A glutamine stands out from the otherwise largely hydrophobic middle of one helix in the target, an N-acetyltransferase domain-containing protein from Alphaproteobacteria. A helical minibinder of 93 residues was modelled against this surface and altered one edit at a time, each mutant being compared with the best design so far, the incumbent. All structures and binding effects described here were computed, not measured.

Target sequence: MTNIKIRPVRSGDWTQFEMLVAGICGFHGDTLGLTRTQFDSYAIGENAPVTVLVAETEDGILAGFVAGFPVYHFHEGKTIFEIQNLFVAEPFRRQRIGEVLMIYIMQTARRKDNAASFKLGALNWNETALEFYKQLGFKERNDIEGTKYLQLRTA

Starting binder: DEDEEQALKNVLRALELREELRELVNSPDAEKNKEKAEEVKSELFDTAAEIVIKHRELGDEASAEFFLDFFMRQALEIMDNAELRERLEKLAQ

Folding the sequences together gives this model.
């Protein structure tokens, strides 16, 4: 395994972080929408609303990242941490870096946000990702049945 | 730093052991693998306990609880053991 460390993303990571996010967008056929201003506002600092961890090599290369945020559920009196993105750059895949990123963001959410549980979505046709999350202990939820999700678009 | 490197090594070792335990238990030869599975499970518990104790020594109880749940309780869900369950409950106090 490549020698890596897991750490919070820093403002100086922008150029490499943008490239990692662009990698996600290329995989899904999307155009990159993230701006430097959004990165600085949402991901940087102790009070950042989004927790972003990166895997950094000895040479300062960012091999991947994981991002998520806490959601407070009033009726349960609990925080559920939603993991939004997990990406490992192709040269660094199959080295357990994705697993380590997941473990560390869950640990961080327990320490920082008192997260009671963790949730994520994965595309239903992506059997590799589903098996990966299942082996980490994630289970499919059936409490979504009977719920409609509504959206108002404003721009 | 050496503490951060050792923590990552212990997490990677625990991950490796948990995957090995699942393979042994889910194998068509599970009965033949029983002694090896107990050895792997015991080593997983020792590795995970070191992670938990280290976080408690640093005053990080939230992380200690996370690792206890993530590695030790999940190991018992894979292959239960009364002695190791007792060790887990003692550590969880």

In the starting model, that glutamine, Gln107, formed hydrogen bonds with the binder's His55 and Ser63. Leu8, Val11, Leu12 and Leu15 of the binder's first helix covered a target patch centred on Val100, Ile103 and Tyr104. From the third helix, Phe66, Phe67 and Phe70 gathered around the target's Ile103, Met106 and Gln107. At the margins, the binder's Asp60 made a salt bridge with the target's Arg111, and its Arg22 hydrogen-bonded to the backbone of the target's Gln135.

## Mutant 1: E65Y

E65Y, in the binder's third helix, left predicted binding about the same. Glu65 had only grazed the target's Arg110, whereas the tyrosine lay against it, as aromatic rings often do with arginine. The binder's Phe66 meanwhile lost contact with the target's Ile103, perhaps cancelling any benefit. The starting design remained the incumbent.

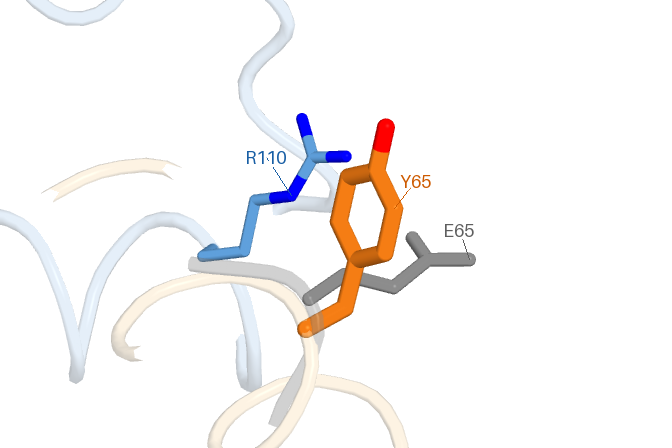
E65Y beside the target's Arg110, with the old side chain in gray, the new one in orange and target residues in blue. Each close-up shows one of several predicted models, with close polar atoms joined by dashes; the text counts only contacts that most of the models share.

## Mutant 2: S63G

S63G was predicted to weaken binding and was discarded. Ser63, in the third helix, had both nestled against and hydrogen-bonded to the target's Gln107, which glycine scarcely reached. The binder's Asp60 took up a hydrogen bond to Gln107 but gave up its salt bridge with Arg111. The missing hydroxyl and glycine's poor helix propensity may both have contributed.

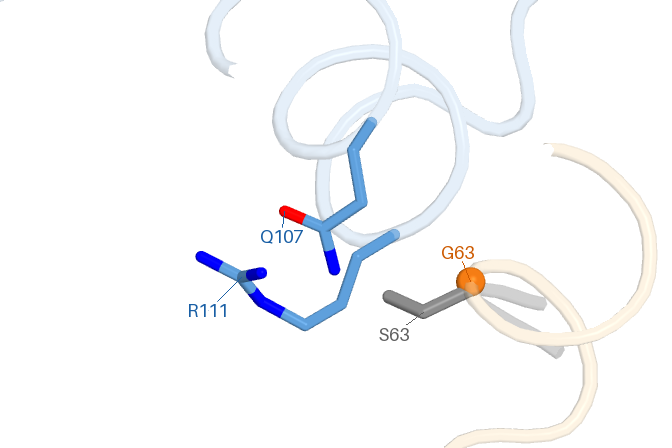
S63G with the target's Gln107 and Arg111.

## Mutant 3: L15M

L15M made no appreciable difference in silico. Leu15, in the first helix, had rested on the target's Ile103. The longer, more flexible methionine also reached Arg96, Glu99 and Val100, and the binder's Ala62 met the target's Arg110. Wider contact thus brought no predicted gain, and leucine was retained.

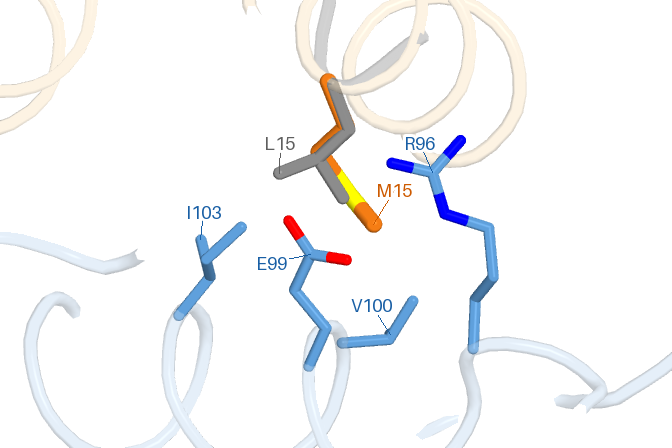
L15M among the target's Arg96, Glu99, Val100 and Ile103.

## Mutant 4: S63Q

S63Q was computed to be strongly unfavorable and was rejected. Serine had fitted against the target's Gln107, but with glutamine the binder could not be placed reliably. Although glutamine can also form hydrogen bonds, it is much longer, which suggests that the helices approach too closely here to admit it.

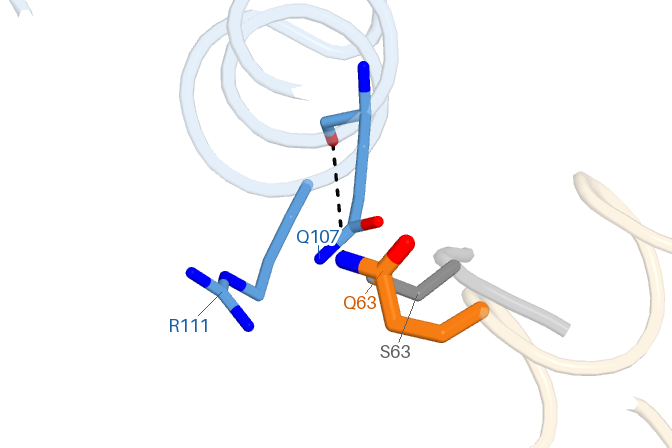
S63Q with the target's Gln107 and Arg111.

## Mutant 5: Q74R

Q74R was predicted to strengthen binding and became the incumbent. Gln74, in the third helix, had brushed the target's Leu136 and Gly137, and arginine only brushed Gly137. Elsewhere, the binder's Arg22 now lay against the target's Gln135. The benefit may therefore have been indirect, through a better seating of this edge, since the arginine's own contacts did not explain it.

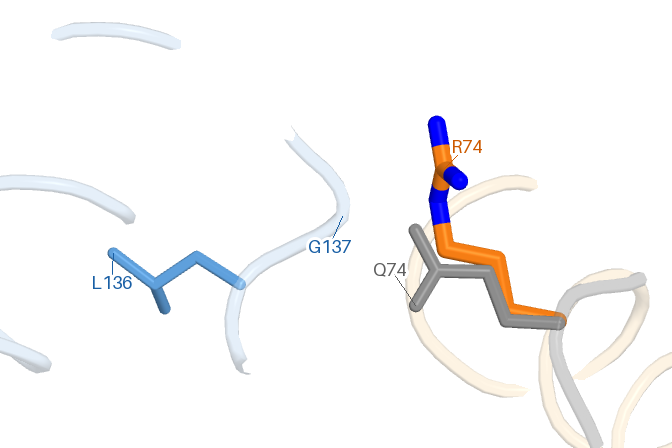
Q74R near the target's Leu136 and Gly137.

## Mutant 6: A7I

With A7I, in the first helix, the binder was more likely to bind, by the model. Alanine and isoleucine alike made only glancing contact with the target's Tyr104, and the binder's Val11 lost contact with Ile103. A larger hydrophobic side chain could suit the border of this patch, but the contacts offered no clear explanation. The edit was carried forward alongside Q74R.

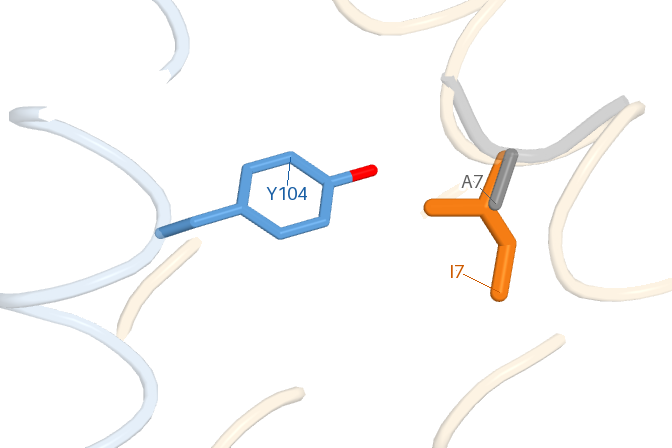
A7I next to the target's Tyr104.

## Mutant 7: E19R

E19R brought a large predicted loss and was dropped. In the incumbent, Glu19 of the first helix formed a salt bridge with the target's Arg96, whereas arginine found no stable partner. Other contacts shifted: the binder's Val11 moved from Tyr104 to Ile103, Leu12 gained a backbone hydrogen bond with Arg96, and Phe66 reached Phe118. Replacing an attractive charge pair with like charges was the probable cause.

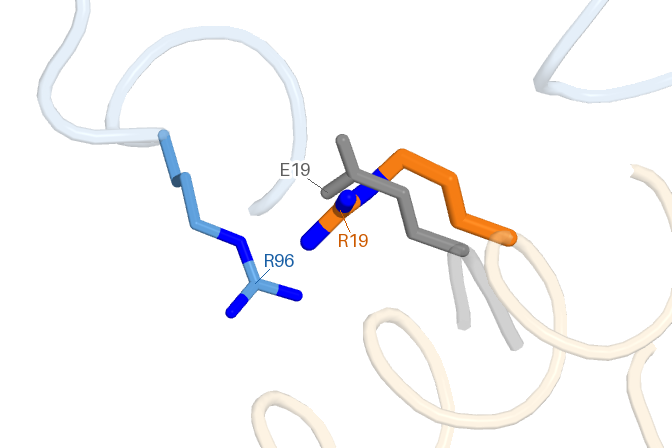
E19R and the target's Arg96.

## Mutant 8: L12F

L12F performed about as well as the incumbent in silico and was not adopted. Leu12, in the first helix, had contacted the target's Val100, and phenylalanine extended to Met1, Ile4 and Arg96 as well. The binder's Glu19 also settled against Arg96, but Leu8 lost Val100 and Phe70 lost Met106. The ring apparently had room, yet redistributed the packing without improving it.

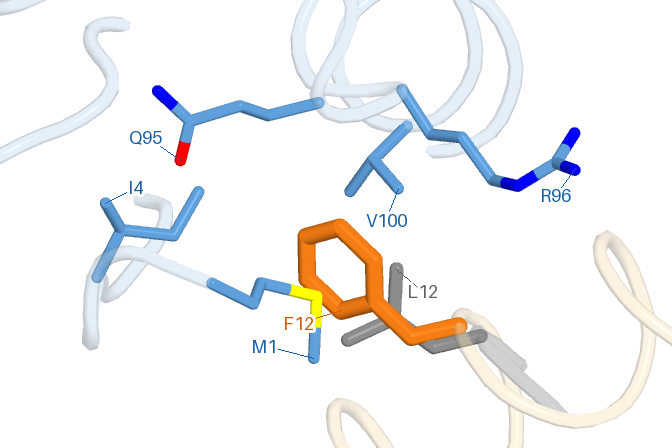
L12F among the target's Met1, Ile4, Gln95, Arg96 and Val100.

## Mutant 9: F70Y

F70Y underperformed in silico, so phenylalanine stayed. Phe70, in the third helix, had lain against the target's Ile103, Met106 and Leu136. Tyrosine kept Ile103 and Met106 but lost Leu136, and a hydrogen bond from the binder's Arg22 to Gln135 disappeared. The added hydroxyl was probably ill suited to these nonpolar surroundings and may have displaced the neighbouring edge.

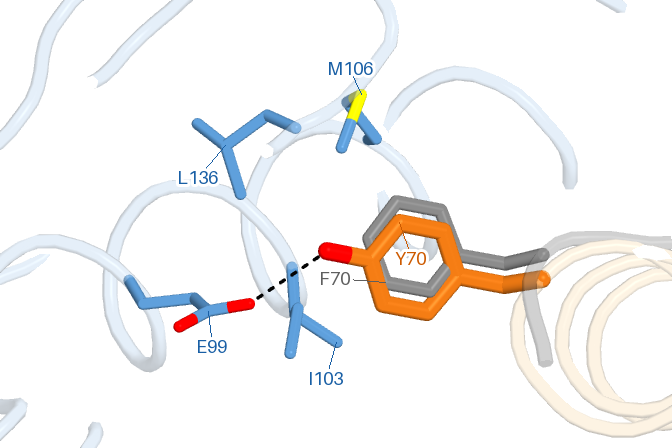
F70Y with the target's Glu99, Ile103, Met106 and Leu136.

## Mutant 10: S63T

S63T was computed to be unfavorable and was set aside. Threonine preserved both the hydrogen bond and the packing that serine had made with the target's Gln107. However, the binder's His55 lost its hydrogen bond to Gln107, Arg22 lost one to Gln135, and Val11 parted from Tyr104. Even an extra methyl group seemed enough to shift the binder, consistent with a tight space.

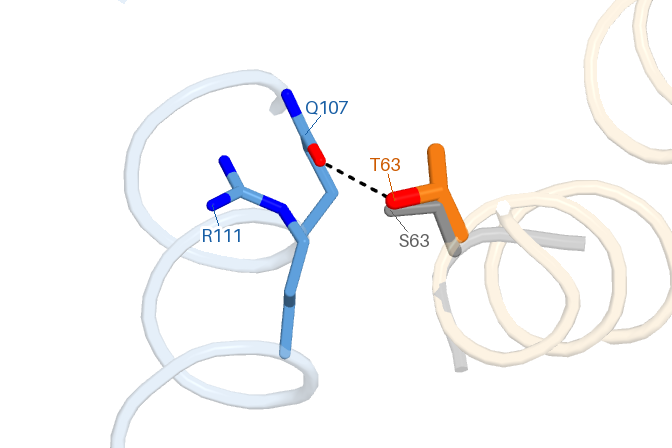
S63T with the target's Gln107 and Arg111.

## Mutant 11: L12P

L12P was predicted to weaken binding severely and was rejected. Leucine had covered the target's Val100, but the proline mutant yielded no trustworthy model of the complex. Because this position had tolerated phenylalanine, the fault probably lay in the backbone. Proline lacks the amide hydrogen that a helix needs and could distort the first helix.

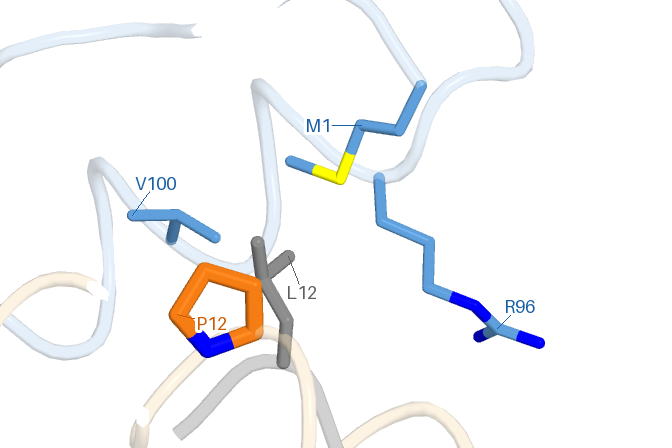
L12P near the target's Met1, Arg96 and Val100.

## Mutant 12: L15I

Predicted binding was essentially unchanged by L15I, and the incumbent stood. Leu15 at this stage contacted the target's Glu99 and Ile103. Isoleucine kept both and added Arg96, while the binder's Val11 regained Ile103. Together with the methionine mutant, this suggested that the position accepts aliphatic side chains of similar size, whatever their branching.

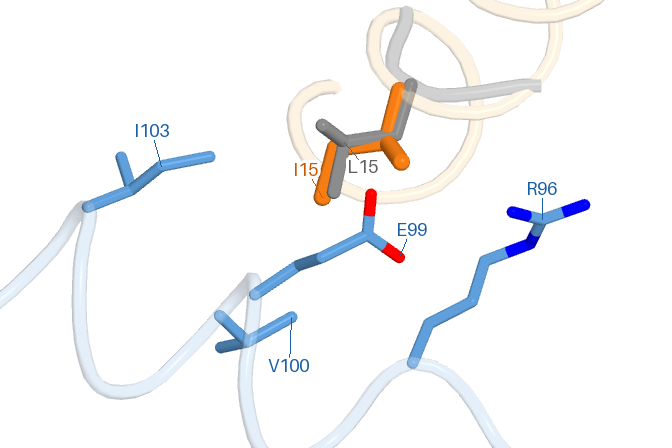
L15I among the target's Arg96, Glu99, Val100 and Ile103.

## Mutant 13: V11W

V11W made the binder far less likely to bind, by the model, and was discarded. Val11, in the first helix, had sat against the target's Tyr104, but with tryptophan no dependable binding arrangement emerged. The bulky indole presumably could not fit where the compact valine had faced the target helix.

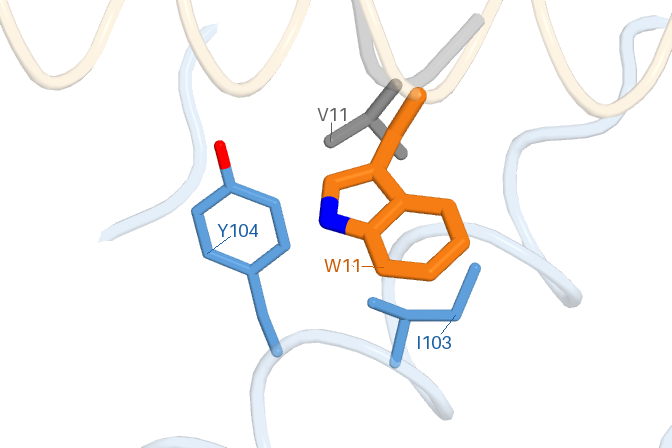
V11W beside the target's Ile103 and Tyr104.

## Mutant 14: S63L

A large predicted loss followed S63L, and serine was kept. Its hydrogen bond and close fit with the target's Gln107 gave way to a complex that could not be modelled with confidence. Leucine is both larger and unable to form side-chain hydrogen bonds. Its resemblance in outcome to the polar glutamine pointed to size as the main difficulty.

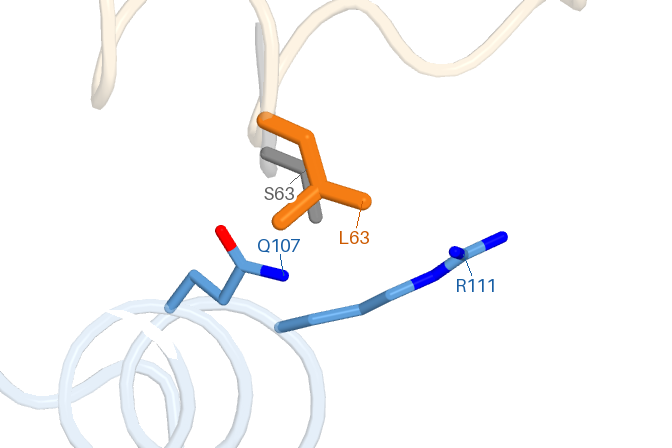
S63L with the target's Gln107 and Arg111.

## Mutant 15: L12Y

L12Y was computed to be roughly neutral and was not taken forward. Tyrosine kept leucine's contact with the target's Val100 and added Met1 and Arg96. As with phenylalanine, the extra reach brought no predicted gain. The hydroxyl was tolerated here, unlike at position 70, possibly because this position is more open to solvent.

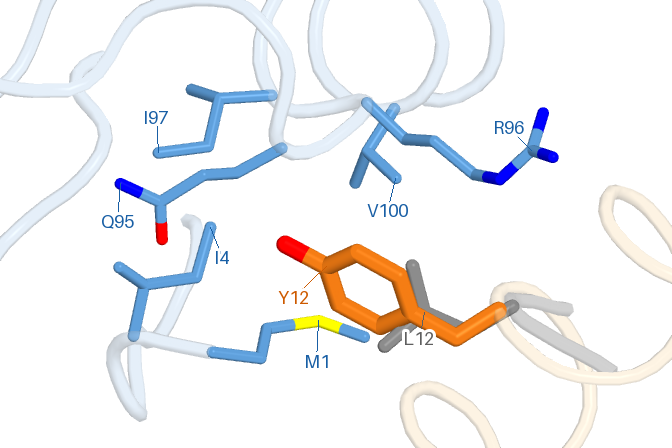
L12Y among the target's Met1, Ile4, Gln95, Arg96, Ile97 and Val100.

## The resulting design and its site

The best design carried A7I and Q74R. It far outperformed the starting binder in silico, and its interface was predicted with confidence.

Final binder: DEDEEQILKNVLRALELREELRELVNSPDAEKNKEKAEEVKSELFDTAAEIVIKHRELGDEASAEFFLDFFMRRALEIMDNAELRERLEKLAQ

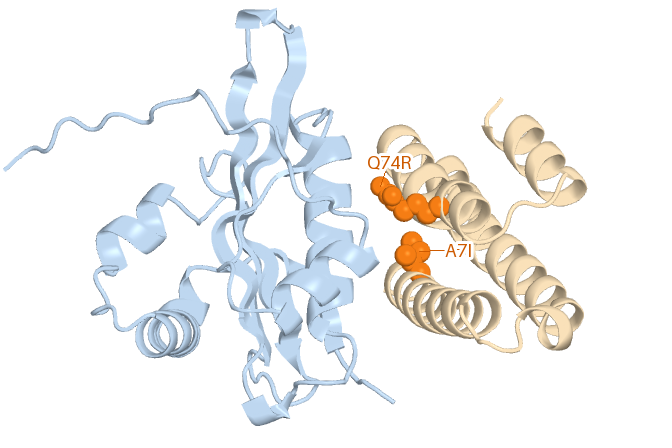
The whole final complex, with the target in pale blue, the binder in pale orange and side chains that differ from the start as orange spheres.

The predictions favor a binder that covers the target's hydrophobic patch while satisfying Gln107. Serine was preferred at binder position 63, where it hydrogen-bonded to Gln107 alongside His55. Glycine and threonine were computed to be worse there, and glutamine and leucine far worse. Position 70 favored phenylalanine over tyrosine against the target's Ile103, Met106 and Leu136, and position 11 favored compact valine over tryptophan against Tyr104. The binder's Leu8, Phe66 and Phe67 completed the modelled core but were never varied.

At the rim, the predictions favor an acidic residue at binder position 19, opposite the target's Arg96, and strongly disfavor arginine there. The binder's Asp60 paired similarly with Arg111, and its Arg22 bonded to Gln135, though neither was tested directly. Isoleucine at position 7 and arginine at position 74 gave predicted gains despite little direct contact. Position 12 accepted leucine or an aromatic ring, position 15 leucine, methionine or isoleucine, and position 65 glutamate or tyrosine, without predicted benefit from the added contacts. The changes most disfavored by the model were bulk at positions 11 and 63, a positive charge facing Arg96, and proline within the first helix.